# A minibinder against a RelE/StbE family toxin

The target is the type II toxin-antitoxin system mRNA interferase toxin of the RelE/StbE family from Hyphomicrobiales.

Target sequence: MAEPKTSAENNEIKWELAPGFKDSWKKYLKTNSGIKEAMREFDRCKRAVPPIQLPGKMKDHKLDGPLKGYYDCHLDDDVILIYKPIGNGGYKLFRLCEHADLKGPKARILVSHLK

Starting minibinder sequence: QLAKKYKLDGGVYRVKYSFNYYELSDDDDDDFLYYLSLTLYDKKGNKLARVNIYLDKPDENIEKVLEEFLRKEFGAEKVEFDPKKGTATIELKQ

Predicted starting complex, target first:
Amino acid sequence: MAEPKTSAENNEIKWELAPGFKDSWKKYLKTNSGIKEAMREFDRCKRAVPPIQLPGKMKDHKLDGPLKGYYDCHLDDDVILIYKPIGNGGYKLFRLCEHADLKGPKARILVSHLK
Amino acid sequence: QLAKKYKLDGGVYRVKYSFNYYELSDDDDDDFLYYLSLTLYDKKGNKLARVNIYLDKPDENIEKVLEEFLRKEFGAEKVEFDPKKGTATIELKQ
Repeated sequence: MAEPKTSAENNEIKWELAPGFKDSWKKYLKTNSGIKEAMREFDRCKRAVPPIQLPGKMKDHKLDGPLKGYYDCHLDDDVILIYKPIGNGGYKLFRLCEHADLKGPKARILVSHLK
Repeated sequence: QLAKKYKLDGGVYRVKYSFNYYELSDDDDDDFLYYLSLTLYDKKGNKLARVNIYLDKPDENIEKVLEEFLRKEFGAEKVEFDPKKGTATIELKQ
């Protein structure tokens, strides 16, 4: 079993935001005001030392297939955050999307926008 | 309560804190996460715990928020701030 990566005590890791994150956040915030509180909860859990497991309702998990290497969690009904650990306890937030975006040909389209 | 999770002994501990924010979009008002980053150090100076405390407004009374959190979540009996350094010393009952 691989050892968990330790946080870097000498440099404070911040969230990185991918280019598509801010536009998707603005889009979903207009229709799902609860995502702000969900984002607070995500940050609280992920950046705590020691880490706190996200609530079960957020369904945090690793993705497979074309999205292998990415993770998702649910910020609201049909609002999904795509993210990735970036080492030293940090995270890169790629975008918000819907369940349908993770399926079939849409998943390949999504992957092309995650860079 | 975080004190139970970390099983802290009585005595004196150091805390560093800072006000931070993330801008989640390019709009002005509703797209920030405001928070206090708080790190608890053990008696040897190693990072023992790190938590964020979220704020609704950027101008909340930081020391009041921190003291209430430290008393409630760590069981602190005394809290002494050094705002110039962004640090505090807390005393836990043994």

No laboratory measurements stand behind this account: the structures and the effects on binding are all computational predictions.

## The second and third strands

The first design makes one edit to the starting minibinder, N52E. Asn52 sits on the binder's third strand, and the starting model is too uncertain to say what it touches. The edit replaces a neutral polar side chain with a longer, negatively charged one. It is predicted to weaken binding, so the starting minibinder remains the current lead. The new model is equally unclear about Glu52. One possible reason is repulsion, since the target's Asp43 is a nearby acid.

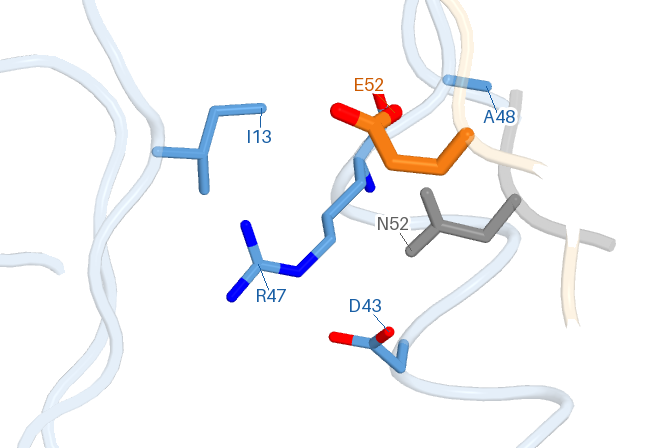
Close-up of N52E with the target's Ile13, Asp43, Arg47 and Ala48; the old side chain is gray, the new one orange and the target's residues blue. Here and below, any dashes link polar atoms that lie close in one sampled model; the text counts only contacts that most of the models share.

The next design pairs L33V, on the binder's second strand, with Y54E, on its third. The contacts of Leu33 and Tyr54 in the current lead cannot be read with any confidence. The first edit trims a greasy side chain; the second swaps an aromatic ring for an acid. Together they are predicted to be harmful, and neither is kept. The contacts of Val33 and Glu54 are also unresolved. Both edits remove nonpolar surface, which may be the cause, but the pair cannot show which edit matters more.

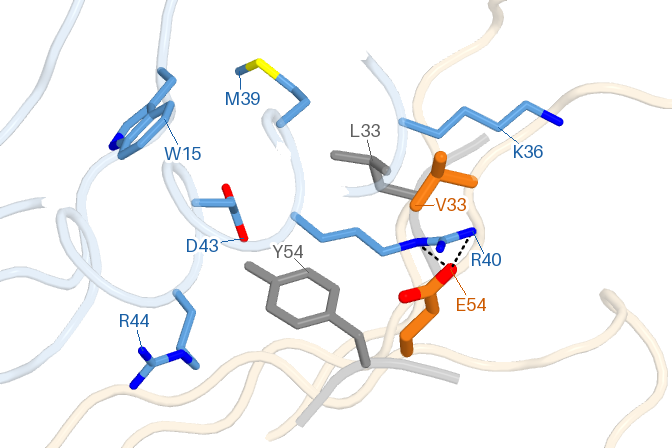
Close-up of Y54E and L33V with the target's Trp15, Lys36, Met39, Arg40, Asp43 and Arg44.

Three edits come together in the following design: Y6I in the binder's first helix, D27N in the loop after its first strand, and N52D on its third strand. None of the three original residues has a dependable contact to report. The combination is expected to hurt binding, and the current lead stands. The new side chains are no better defined. N52D again puts an acid near the target's Asp43, which would fit the result of N52E, though Y6I or D27N could equally be responsible.

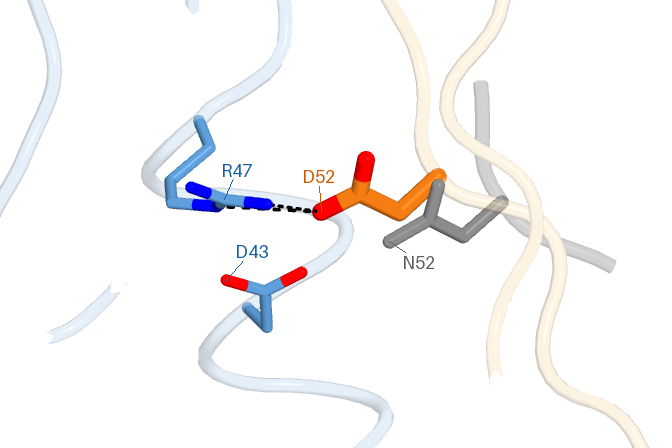
Close-up of N52D with the target's Asp43 and Arg47.

D56S acts on the loop that follows the binder's third strand. What Asp56 touches in the current lead is uncertain. The edit exchanges a charged side chain for a small neutral one, and it is predicted to weaken binding, so Asp56 stays. No reliable contact appears for Ser56. The target's Arg40 is nearby, and losing a negative charge that could attract it is a plausible reason.

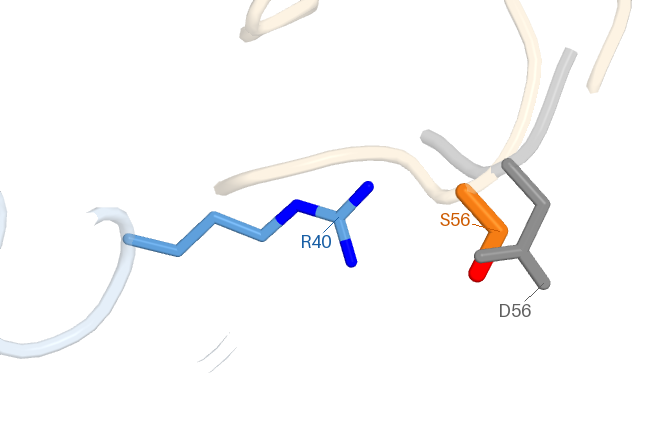
Close-up of D56S with the target's Arg40.

## The loop after the first strand

S25G changes the loop joining the binder's first and second strands. Ser25 has no contact that the current lead's model can support. Glycine removes the side chain altogether, leaving a smaller and more flexible residue. The edit is predicted to strengthen binding and is carried forward in a new current lead. Gly25 now lies lightly against the target's Lys22 and Trp25. The likely benefit is room: with no side chain, the loop may settle more easily beside the bulky tryptophan.

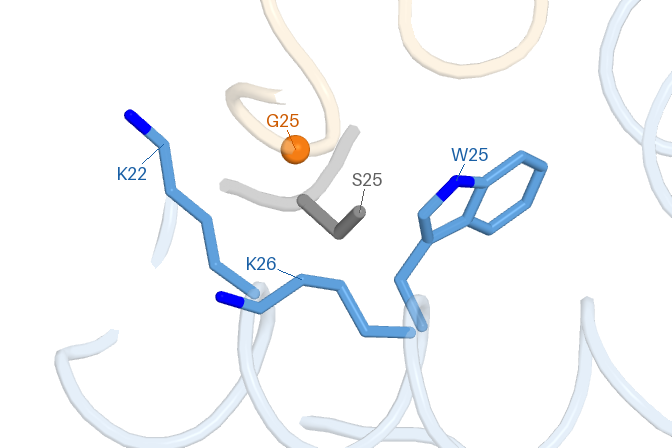
Close-up of S25G with the target's Lys22, Trp25 and Lys26.

Next door is the edit L24Q. In the current lead, the binder's Leu24 nestles against the target's Phe21, Trp25 and Met39, a greasy patch on its helices. Glutamine is similar in length but polar. The edit is predicted to be very harmful, and Leu24 is retained. The model no longer places residue 24 reliably. A polar side chain is probably a poor match for so nonpolar a patch.

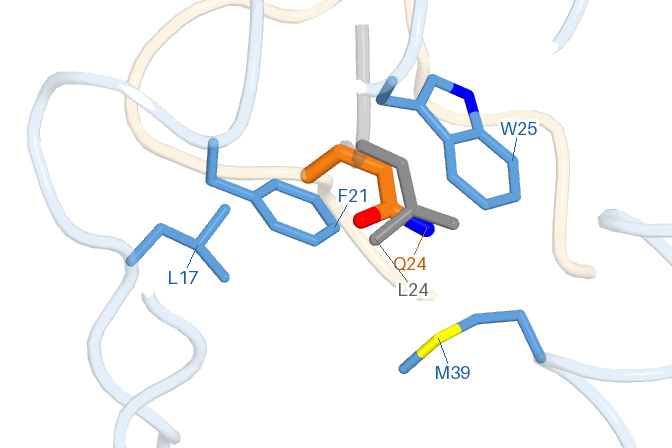
Close-up of L24Q with the target's Leu17, Phe21, Trp25 and Met39.

## Across the strands and their loops

S18W is on the binder's first strand, where Ser18 makes no lasting contact with the target. The edit puts the largest aromatic side chain in place of a very small one. It is predicted to be harmless, neither helping nor hurting noticeably, and it is not carried forward. Trp18 does reach the target's Glu12, and the binder's Leu33 gains contact with Trp15. Against that, the binder's Ser37 loses its hydrogen bond to Glu12. These gains and losses may simply offset one another.

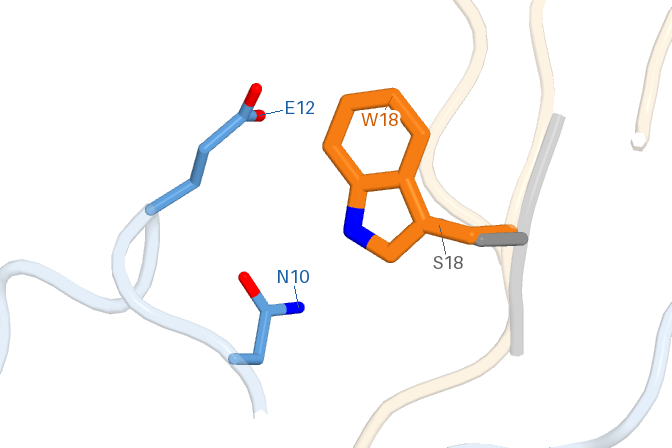
Close-up of S18W with the target's Asn10 and Glu12.

The design after it combines E23W, on the first strand, with R50I, on the third. In the current lead, the binder's Glu23 forms a salt bridge with the target's Lys22. Arg50 does more: it forms a salt bridge with Glu12, its side chain hydrogen-bonds to the backbone of Arg47, and it lies along Val49, where the two backbones also bond. Its one drawback is the like charge of Arg47 close by. Together the edits are predicted to weaken binding severely, and both are dropped. Neither new side chain has a trustworthy position. Both edits discard a charge that had an opposite partner, which probably contributes, but the two effects cannot be separated.

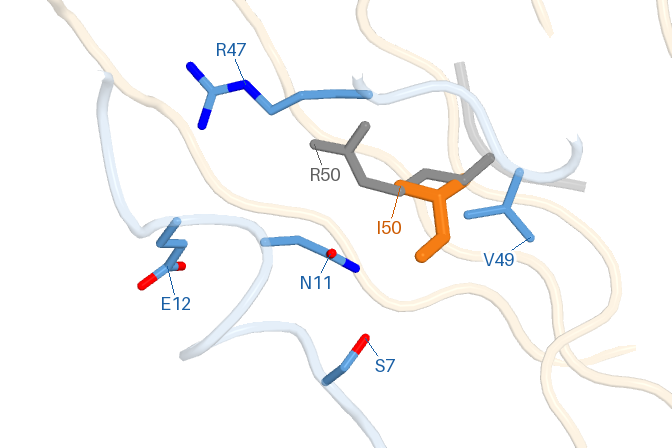
Close-up of R50I with the target's Ser7, Asn11, Glu12, Arg47 and Val49.

L24A returns to the binder's Leu24, still seated against the target's Phe21, Trp25 and Met39. Alanine stays nonpolar but is much smaller. The edit is predicted to be harmful, though less so than L24Q, and leucine is kept again. Ala24 has no contact that can be relied on. The two results agree with a simple reading: this patch calls for a side chain that is both nonpolar and large enough to cover it.

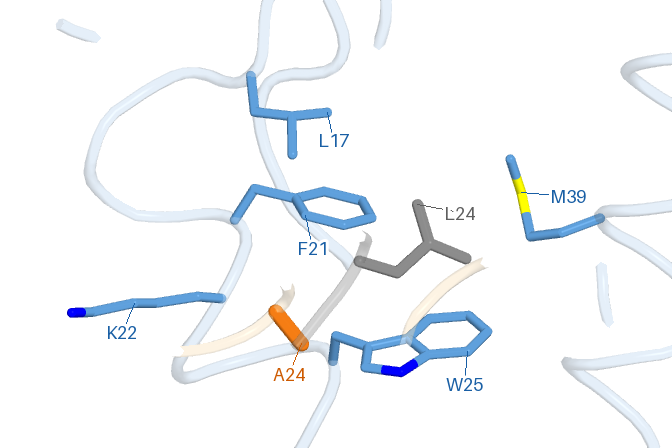
Close-up of L24A with the target's Leu17, Phe21, Lys22, Trp25 and Met39.

P58K falls in a binder loop beyond the third strand, where Pro58 has no steady contact. It trades a rigid, nonpolar residue for a long, positively charged one. The edit is expected to make no real difference, and proline stays. Lys58 finds no steady partner either. Elsewhere, the binder's Tyr22 and Phe32 move onto Leu17, while Leu24 touches Lys22 but leaves Met39. The Glu23 salt bridge with Lys22 and the hydrogen bond from Asp29's backbone to Lys36 are lost. With residue 58 itself idle, a neutral result is unsurprising.

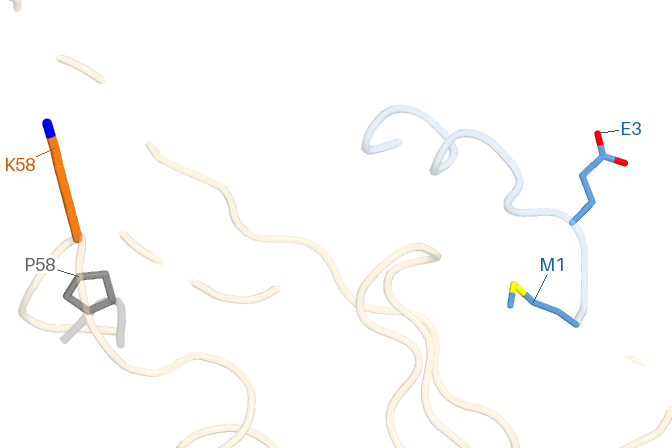
Close-up of P58K with the target's Met1 and Glu3.

Another design joins F19R on the first strand, G25L in the loop and A49Q on the third strand. In the current lead, the binder's Phe19 has no steady contact, Gly25 lightly meets the target's Lys22 and Trp25, and Ala49 just reaches Val49. All three edits install bulkier or longer side chains, one of them charged. The set is predicted to be very harmful, and none is adopted. No dependable contacts remain at these positions. Crowding at residue 25 is one candidate, consistent with the gain from S25G, but the design does not isolate it.

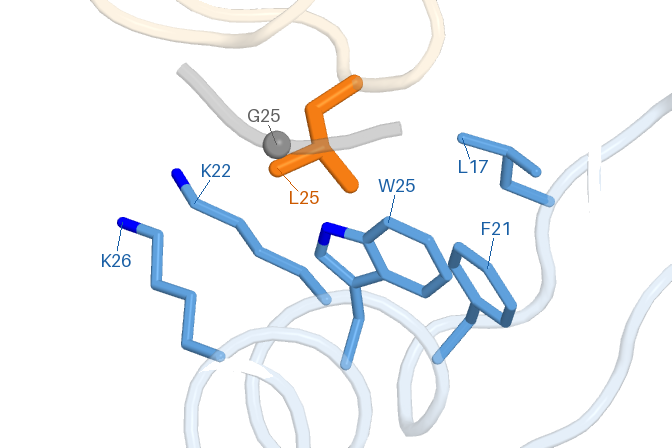
Close-up of G25L with the target's Leu17, Phe21, Lys22, Trp25 and Lys26.

## The two helices

Y6F, in the binder's first helix, is paired with K47A, in the loop before its third strand. Tyr6 rests on the target's Pro50, while Lys47 has no steady contact. One edit removes a hydroxyl group from an aromatic ring; the other removes a long charged side chain. Together they are predicted to strengthen binding, and both enter the new current lead. Phe6 now covers Ile52 as well as Pro50, and the backbone of Ala47 hydrogen-bonds to Thr6. The binder's Leu24 and Leu33 both reach Trp15, and Tyr41 meets Glu9. Arg50 gives up its bond to Arg47's backbone but is no longer crowded by that like charge. A fully nonpolar ring suits proline and isoleucine, a likely part of the gain, though the share due to each edit is unknown.

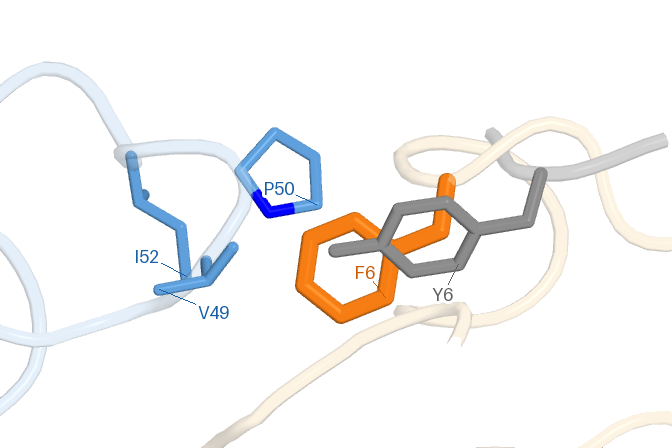
Close-up of Y6F, the old binder laid onto the new pose, with the target's Val49, Pro50 and Ile52.

E67D shortens an acid in the binder's second helix. Glu67 makes no steady contact with the target. The edit is predicted to be harmless, and glutamate remains in the lead. Asp67 is just as detached, and the only recorded change is the loss of Tyr41's contact with Glu9. An edit that keeps the charge, at a position without a partner, would be expected to matter little.

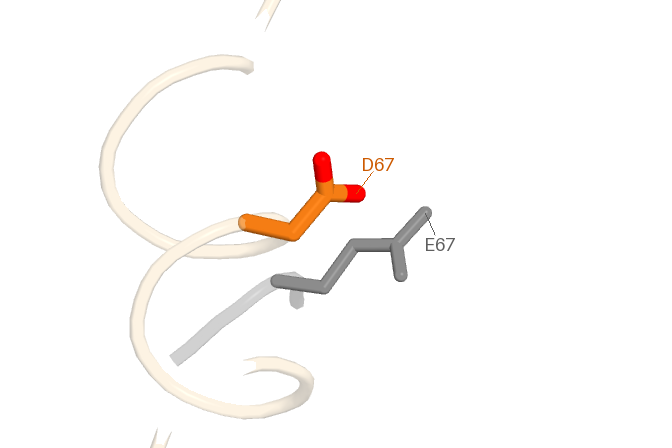
Close-up of E67D, where no target residue is close enough to be drawn.

## The loop and first strand again

D30E lengthens an acid in the loop after the first strand. In the current lead, the binder's Asp30 forms a salt bridge with the target's Lys36. The edit is predicted to have a neutral effect and is not carried forward. Glu30 loses the salt bridge and only grazes Trp25, Leu29 and Lys36, while the binder's Leu33 gains contact with Lys36. That new contact may compensate for the lost bridge.

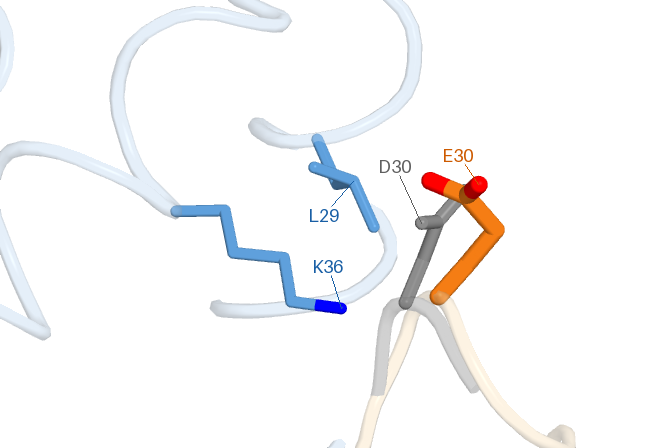
Close-up of D30E with the target's Leu29 and Lys36.

K16H concerns the start of the binder's first strand, where Lys16 forms a salt bridge with the target's Glu9. Histidine is shorter and usually carries less positive charge. Binding is expected to be essentially unchanged, and lysine is kept. His16 has no steady contact, and Tyr41 also withdraws from Glu9. The interface appears to depend little on this outlying charge pair.

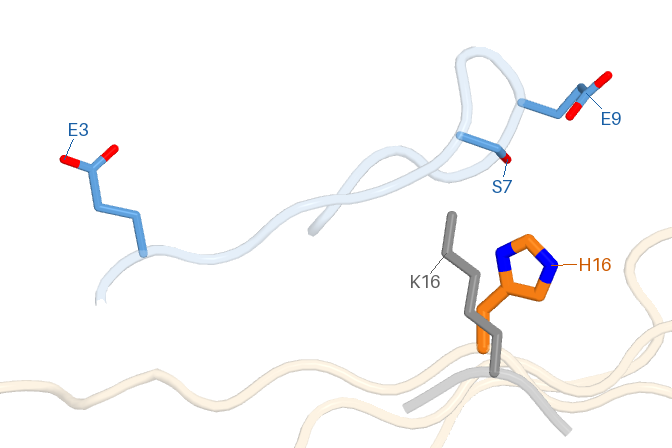
Close-up of K16H with the target's Glu3, Ser7 and Glu9.

Y21K is on the same strand. Tyr21 has no steady contact in the current lead, and the edit replaces its ring with a flexible, positively charged chain. It is predicted to help, and Lys21 joins the new current lead. Yet Lys21 has no steady contact of its own here. The binder's Leu33 gains Lys36, but Tyr41 loses Glu9, and Arg50 loses its bond to Asn11's backbone and again sits near the like charge of Arg47. The contacts do not explain the improvement.

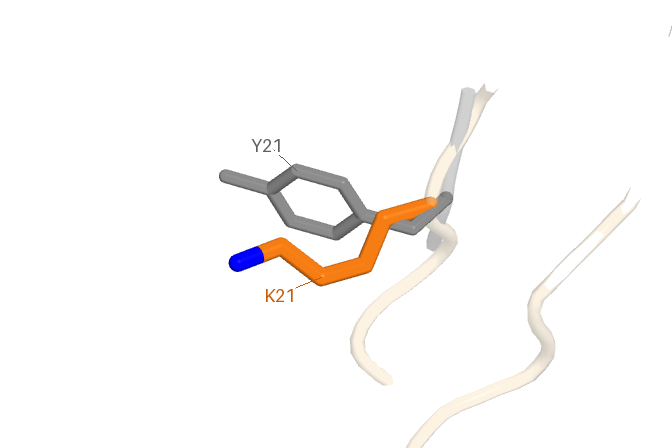
Close-up of Y21K, where no target residue is close enough to be drawn.

D30E is now made on the lead that carries Lys21. Here Asp30 has no salt bridge to lose; it only skims the target's Trp25, Leu29 and Lys36. This time the edit is predicted to strengthen binding, and Glu30 is carried forward. The residue's backbone now hydrogen-bonds to Lys36, and Arg50 is no longer close to the like charge of Arg47. The differing results suggest that the value of this edit depends on its surroundings.

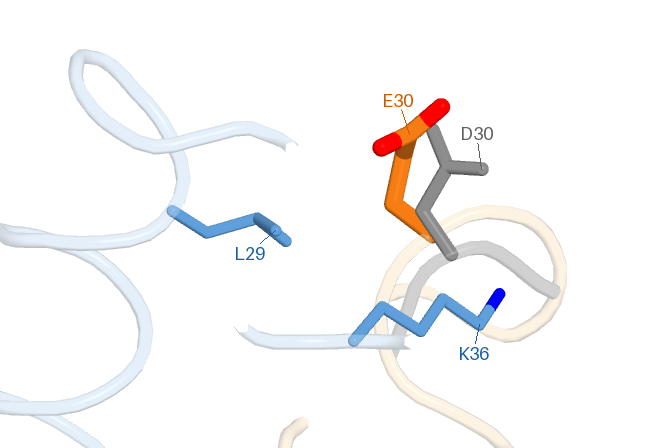
Close-up of D30E in the lead carrying Lys21, with the target's Leu29 and Lys36.

The next design brings together D31N in the loop, F32T at the start of the second strand, and F81T on the fourth strand. In the current lead, the binder's Asp31 hydrogen-bonds to the target's Trp25 and lies against it, Phe32 uses its backbone to bond to Lys36, and Phe81 has no steady contact. The trio is predicted to be helpful, and all three edits are carried forward. Asn31 keeps the hydrogen bond but not the packing, Thr32 keeps its backbone bond, and Thr81 remains without a partner. Phe19 now meets Ala2, Glu3 and Pro4, while Asp26 loses its salt bridge with Lys22. The new Phe19 contacts may account for some of the gain, but no single edit can claim it.

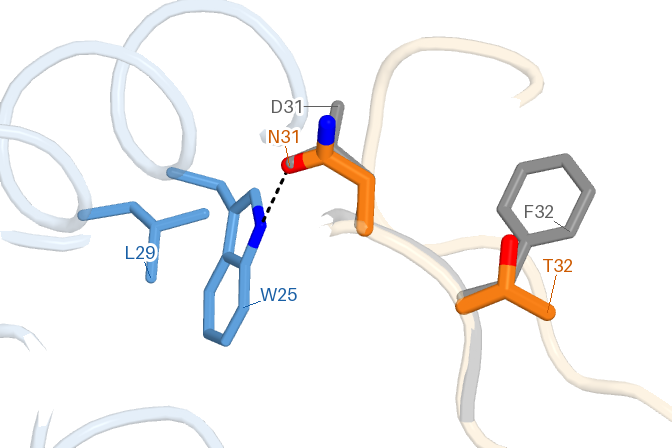
Close-up of D31N and F32T with the target's Trp25 and Leu29.

This design is the overall best, and its predicted binding is far stronger than that of the starting minibinder. It carries Y6F, K47A, Y21K, S25G, D30E, D31N, F32T and F81T.

Final minibinder sequence: QLAKKFKLDGGVYRVKYSFNKYELGDDDDENTLYYLSLTLYDKKGNALARVNIYLDKPDENIEKVLEEFLRKEFGAEKVETDPKKGTATIELKQ

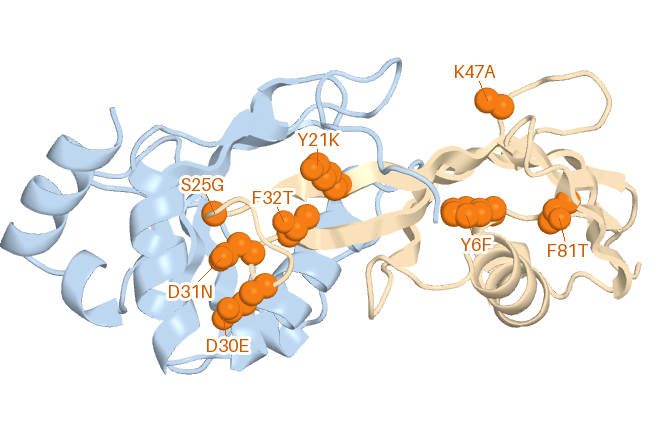
The whole final complex, with the target pale blue, the binder pale orange, and the side chains that differ from the start shown as orange spheres.

## What this target wants from a binder

The clearest lesson is at binder position 24. The predictions favor a large, nonpolar side chain against the target's Phe21, Trp25 and Met39: alanine is too small, and polar glutamine is worse still. Beside it, position 25 favors glycine over serine. Bulk there is best avoided, although leucine was tried only alongside other edits.

The rest of this loop should keep its links to the target's helices. In the final model, the backbones of Asp29, Glu30 and Thr32 bond to Lys36, Asn31 bonds to Trp25, and Asp26 pairs with Lys26. Glutamate at position 30 is favored only in the later setting.

On the first strand, Phe19 covers Ala2, Glu3 and Pro4, so an aromatic side chain looks suitable. Lysine is favored at position 21, where in the final model it lies along Pro4 and Thr6. In the first helix, Phe6 offers a nonpolar ring to Pro50, though its benefit was never separated from that of K47A.

The third strand faces a more polar surface. Arg50 bonds to the backbone of Asn11 and lies on Val49; replacing it with a nonpolar residue is a risk, though that was tested only together with E23W. Asn52 bonds to Asp43, and the predictions disfavor glutamate there. Tyr54, which spans Arg40, Asp43 and Arg44, is best left aromatic, with the caution that its replacement was also tested in a pair. Edits at positions 16, 18, 58 and 67 make little predicted difference, so design effort is better spent on the loop and the strands beside it.